The starting design is a 66-residue minibinder that lays its second and third helices against MntR, a bacterial transcriptional regulator.

Target sequence: MVIQESAEMYLETIISLQNKKGNVRAIDISREMGFSRPTVSIAVHKLEENGYLKIDENGFISLLPPGKEIAEKILERHNILKTIFIRLGVSEKTAEKDACRIEHVISEETFDCLKKHINSFKQE

Starting binder sequence: SESEDERRAREAIEEGRRALRASGDDPDYRRLFESALRTAREKRLSPSQQALLLGLAAIVIRLSQN

Co-folded model of the target and the binder:
């Protein structure tokens, strides 16, 4: 099953929101991403259909193992890239935006190389 | 002619090449730089995405030598 960049954005948003507040519904995603409720509902139900998450009777979303694996990977990319940009002197707001622009397109190989070197930046 | 983002991407690539040469062509830094170039090509990144990714790689290579 091929997952698209937009699907990665939803999964990342879900795990980020769960880390912040626990329970996540489509309305929370709609508010966070700025998309309409119907747009989010369609995307979330498609992710459920494809086995990445499930939606319970009360509308609460939980990630299934395939969805969690993708969400955690993208969140890790986001955090590492953001940290590198901040270490380079970029403001937190700009670092957030710049990380978002490349986290979904960066190859695993390039990311692994960057991550390998992040500790050489740790100035005491 | 060349846009500002295209110029930034070209300059980022040149800076990365200079940093890699200064490292003595370190195999780990070579892998980082070449994989970033491959990503830019294979994902057909926009000039602004290229500038950002390749600029990041170049800076990582340069700063990691200190």
């Amino acid at each position: 099953m091929v997952i698209q960049e937009s699907a990665e954005m939803y999964l990342e948003t879900i795990i980020s929101l769960q880390n912040k507040k626990g329970n996540v519904r489509a309305i929370d995603i709609s508010r966070e991403m700025g998309f309409s409720r119907p747009t989010v509902s369609i995307a979330v139900h498609k992710l459920e259909e494809n086995g990445y998450l499930k939606i319970d009777e009360n509308g609460f979303i939980s990630l299934l193992p395939p969805g969690k694996e993708i969400a955690e990977k993208i969140l890790e990319r986001h955090n590492i890239l953001k940290t590198i940009f901040i270490r380079l002197g970029v403001s937190e707001k700009t670092a957030e935006k710049d990380a978002c622009r490349i986290e979904h397109v960066i190859s695993e190989e390039t990311f692994d190389c960057l991550k390998k070197h992040i500790n050489s930046f740790k100035q005491e | 002619s060349e846009s500002e983002d295209e110029r930034r991407a070209r300059e980022a690539i040149e800076e990365g090449r200079r940093a890699l040469r200064a490292s003595g062509d370190d195999p780990d830094y070579r892998r980082l730089f070449e994989s970033a170039l491959r990503t830019a090509r294979e994902k057909r990144l926009s000039p602004s995405q290229q500038a950002l990714l390749l600029g990041l790689a170049a800076i990582v290579i340069r700063l990691s030598q200190n």

The binder's helix 2 makes mostly polar contacts along the target's Ser107 to His117 stretch. Helix 3 rests on a more hydrophobic surface that includes the target's Phe85, Leu88, Ile102 and Leu114. All structures here are modeled, and the effects on binding are estimates that no experiment has tested.

## Trial 1: Ala36Thr

The binder's Ala36 hydrogen-bonds through its backbone to the target's Thr110. Changing it to threonine is predicted to be damaging. The variant has no reliable bound pose, perhaps because a branched side chain is awkward this close to the target.

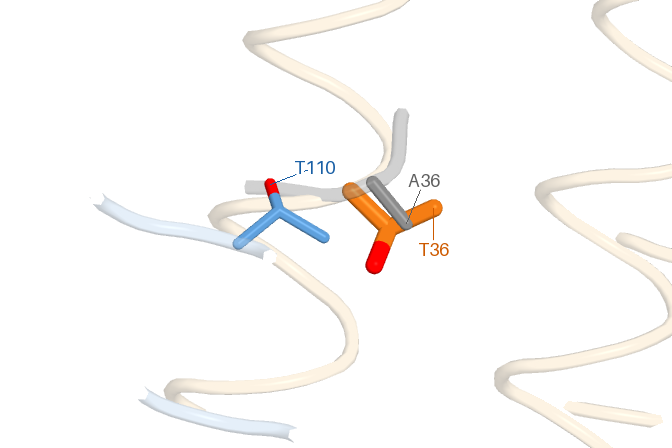
Ala36Thr, with the old side chain in gray, the new one in orange and the target's Thr110 in blue. Only one of the repeated predictions is pictured each time, with dashes for its possible hydrogen bonds; the text goes by what most predictions agree on, which may be fewer bonds.

## Trial 2: Gln49Phe and Leu63Trp

Two aromatics enter helix 3, where Gln49 hydrogen-bonds to the backbone of the target's Arg101 and Leu63 only grazes the target's Leu88 and Phe121. The variant is predicted to bind worse, and its placement is uncertain. Phenylalanine cannot make glutamine's hydrogen bond, but either edit could be responsible.

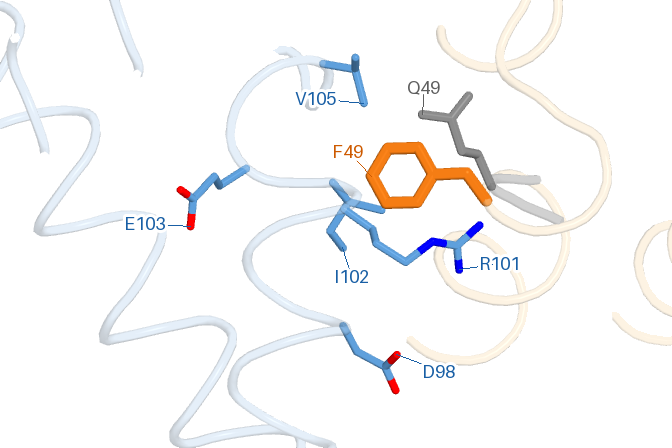
Gln49Phe, overlaid on the earlier design's pose, near the target's Arg101, Ile102 and Val105.

## Trial 3: Leu63Phe

Leu63, at the fringe of the target's Leu88 and Phe121, now becomes phenylalanine. This edit is predicted to be advantageous and is carried forward. The ring settles against Phe121, so the gain plausibly comes from turning a glancing contact into aromatic packing.

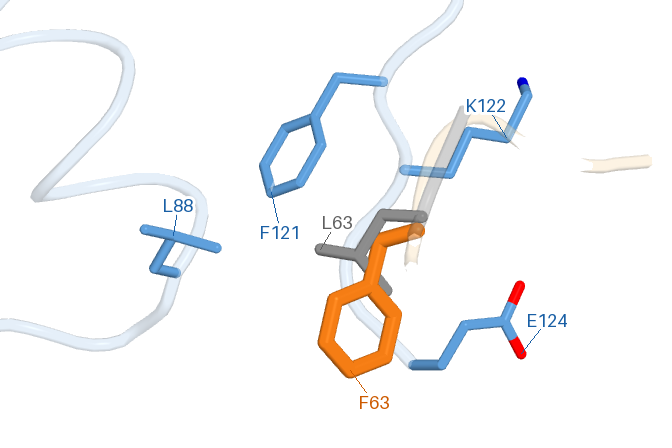
Leu63Phe beside the target's Leu88 and Phe121.

## Trial 4: Leu56Phe

The same swap is made at Leu56, which nestles among the target's Ile84, Phe85 and Leu114. The variant is predicted to bind far worse than the best design so far. No convincing pose emerges, suggesting that this hydrophobic patch lacks room for a rigid ring.

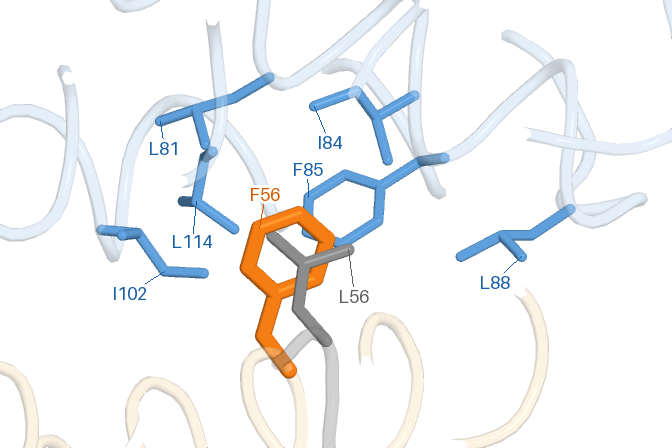
Leu56Phe among the target's Ile84, Phe85 and Leu114.

## Trial 5: Ser48Trp and Leu56Trp

Tryptophan replaces both Ser48, which hydrogen-bonds to the target's Arg101, and Leu56 in its hydrophobic patch. Together the edits are predicted to be severely damaging, leaving no dependable pose. Crowding at position 56 would fit the previous trial, though losing the serine's bond may contribute.

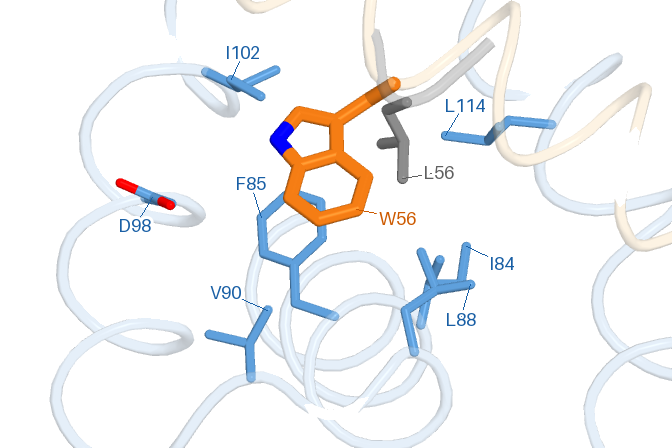
Leu56Trp with the target's Ile84, Phe85, Leu88 and Leu114.

## Trial 6: Leu32Phe

On helix 2, Leu32 lies against the target's Cys113 and Leu114. With phenylalanine there, the design is predicted to bind much worse. It cannot be placed with confidence, possibly because the ring holds the two helices apart.

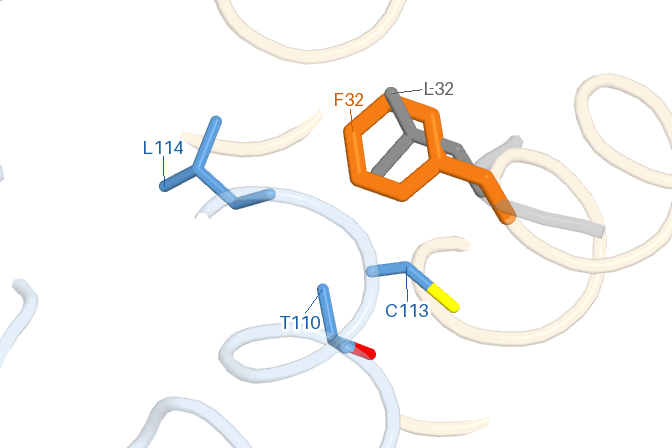
Leu32Phe facing the target's Thr110, Cys113 and Leu114.

## Trial 7: Leu32Trp

Tryptophan is next to replace Leu32 against the target's Cys113 and Leu114. The edit is predicted to be highly damaging, and again the pose is unresolved. Both aromatics are hydrophobic, so size and shape are the likely problem.

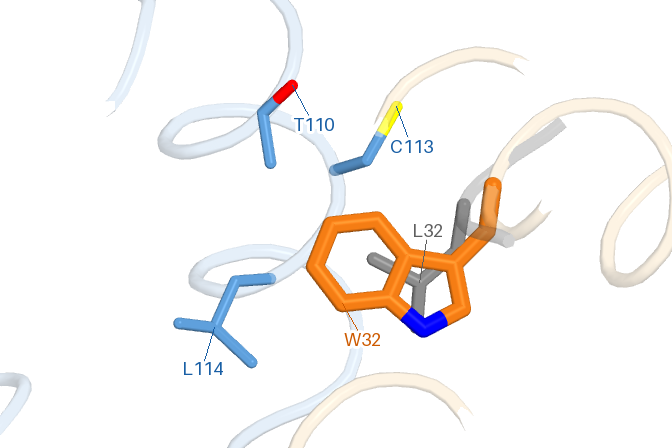
Leu32Trp facing the target's Thr110, Cys113 and Leu114.

## Trial 8: Arg31Met

In the best design so far, Arg31 leans on the target's Cys113. A methionine variant is predicted to bind worse. It keeps that contact, but elsewhere the binder loses Ser35's hydrogen bond to Thr110, Lys43's bond to the Val105 backbone and Leu56's contact with Ile84. Arginine's charge may help align helix 2 near the target's Glu109, its salt-bridge partner in the starting design.

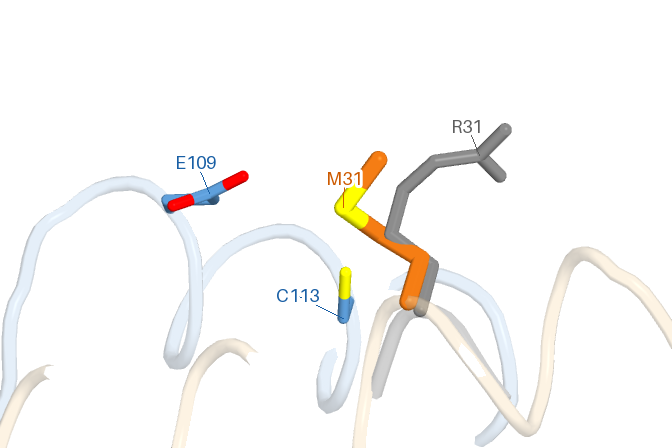
Arg31Met near the target's Glu109 and Cys113.

## Trial 9: Leu32Lys and Leu53Phe

Leu32, against the target's Cys113 and Leu114, becomes lysine, while Leu53, against the target's Ile106, becomes phenylalanine. The combination is predicted to be very damaging and yields no trustworthy pose. Burying a charge at 32 or adding bulk at 53 could each explain this.

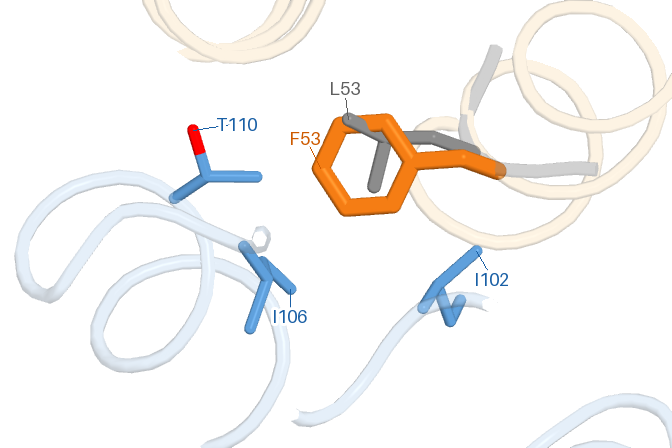
Leu53Phe, overlaid on the earlier design's pose, with the target's Ile102, Ile106 and Thr110.

## Trial 10: Arg31Pro

Proline takes the place of Arg31 beside the target's Cys113. This design is predicted to bind far worse, with no clear placement. Proline lacks the backbone hydrogen that a helix needs, so it probably distorts helix 2 as well as removing the charge.

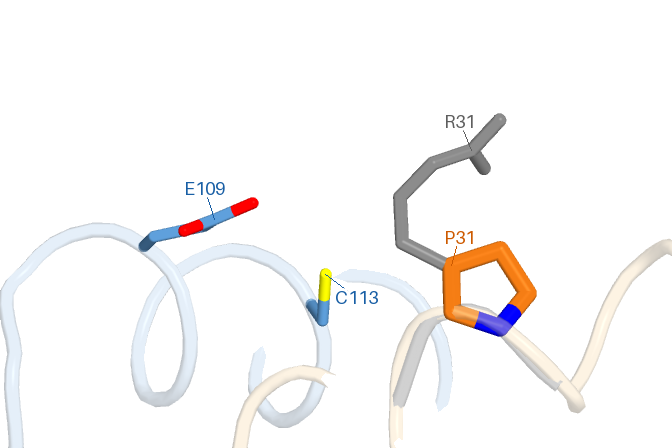
Arg31Pro near the target's Glu109 and Cys113.

## Trial 11: Arg38Lys

Arg38 forms a salt bridge with the target's Glu109. Substituting lysine is predicted to be strongly damaging, even though the charge stays. Arginine's reach and its paired hydrogen bonds may matter, but there is no reliable pose to explain so large an effect.

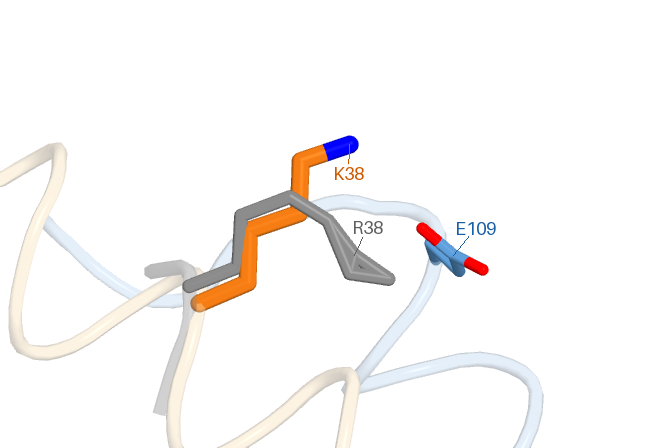
Arg38Lys opposite the target's Glu109.

## Trial 12: Thr39Asp and Leu52Thr

Thr39, which touches the target's Ile106 and Ser107 and hydrogen-bonds to Ser107 and Thr110, becomes aspartate. Leu52, which lies on the target's Asp98, Arg101 and Ile102, becomes threonine. The result is predicted to bind far better, and both edits are kept.

Asp39 retains the old contacts and adds a hydrogen bond to the Ser107 backbone, a natural role for a carboxylate near the start of a target helix. Thr52 still touches Asp98 and Ile102 and now hydrogen-bonds to Arg101, which may suit this partly charged spot. Nearby, the binder's Ser35 gains a bond to the Thr110 backbone as Ala36 loses its bond to that residue, and the binder's Lys43 trades its hydrogen bond for packing against Val105 and Ser107. Neither edit can be credited alone.

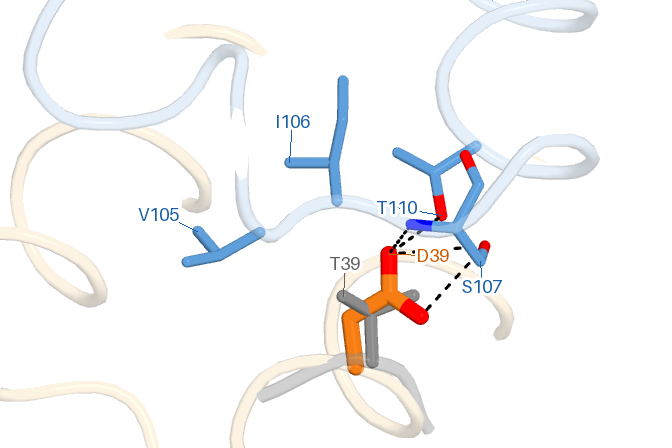
Thr39Asp with the target's Ile106, Ser107 and Thr110.

## Trial 13: Ile59Ala

Ile59, in contact with the target's Leu88, is trimmed to alanine. The edit is predicted to be advantageous and joins the best design so far. Alanine still reaches Leu88, while the binder's Phe63 comes away from the target's Phe121. These contacts do not explain the gain, though less bulk may let helix 3 settle more comfortably.

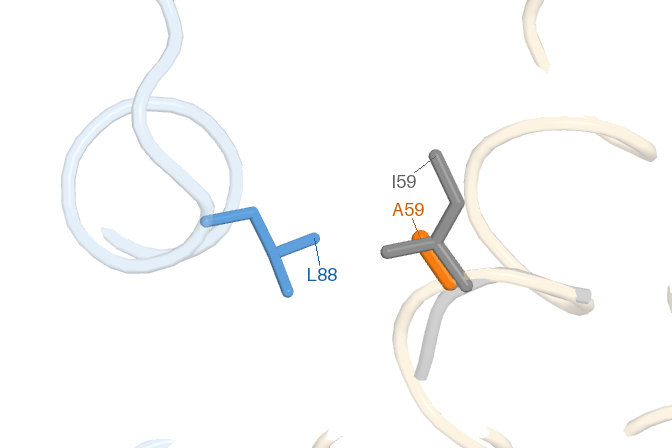
Ile59Ala beside the target's Leu88.

## Trial 14: Asp39Tyr

Tyrosine replaces Asp39, the hydrogen-bond partner of the target's Ser107 and Thr110. The variant is predicted to bind much worse and has no well-defined pose. A large ring probably cannot reproduce the close bonds that both threonine and aspartate make here.

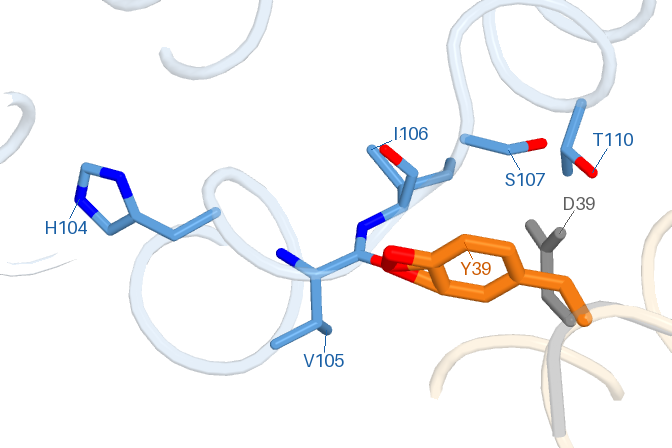
Asp39Tyr with the target's Ile106, Ser107 and Thr110.

## Trial 15: Ser35Asn

Ser35 sits against the target's Glu109 and Thr110, hydrogen-bonding to the latter. Asparagine is predicted to be tolerated, with binding about unchanged, so serine stays. The packing and the bond from the binder's backbone survive while the side-chain bonds go, suggesting that those are dispensable.

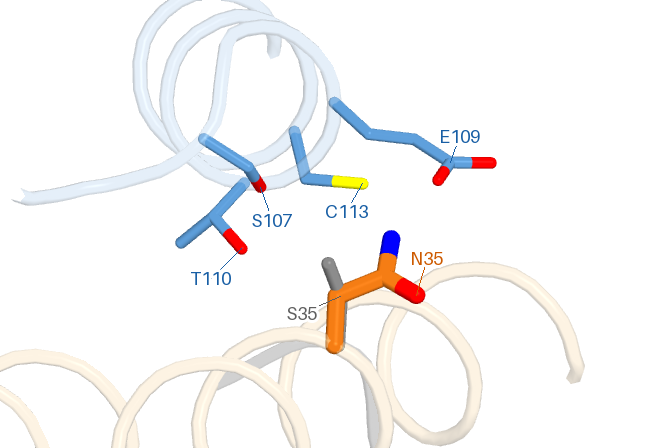
Ser35Asn next to the target's Glu109 and Thr110.

## Trial 16: Phe63Ala

Phe63, now resting on the target's Leu88, is cut back to alanine. This is predicted to be tolerated, making little difference, and is not kept. Ala63 contacts the target's Phe121 instead. The ring that helped earlier may matter less after the intervening edits.

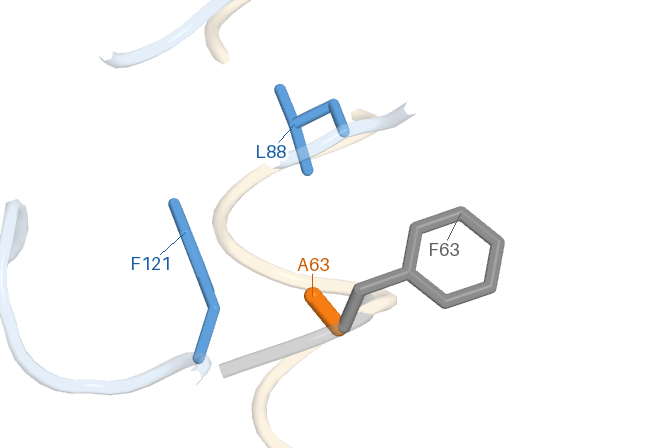
Phe63Ala with the target's Leu88 and Phe121.

## What MntR wants from a binder

The best design overall comes from trial 13 and carries Thr39Asp, Leu52Thr, Ile59Ala and Leu63Phe. It is predicted to bind far better than the start, with a confidently modeled interface.

Final binder sequence: SESEDERRAREAIEEGRRALRASGDDPDYRRLFESALRDAREKRLSPSQQATLLGLAAAVIRFSQN

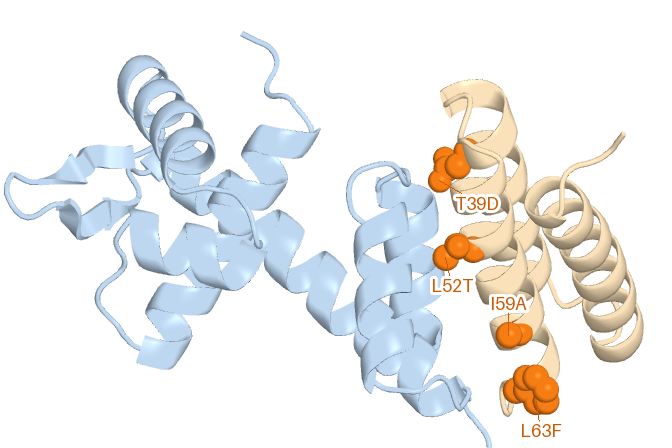
The final complex, with the target in pale blue, the binder in pale orange and side chains that differ from the start as orange spheres.

The predictions favor leucines at binder positions 32 and 56, fitted against the target's Cys113, Leu114 and Phe85. Around them, they favor arginine at 31 and 38, near the target's Glu109, and the pairing of aspartate at 39 with threonine at 52, which hydrogen-bond to the target's Ser107 and Arg101 respectively. Alanine is preferred to isoleucine at 59, while 35 accepts serine or asparagine and 63 accepts phenylalanine or alanine.

They argue against aromatic rings at 32, 39 and 56, threonine at 36, methionine or proline at 31, and even the seemingly mild swap to lysine at 38.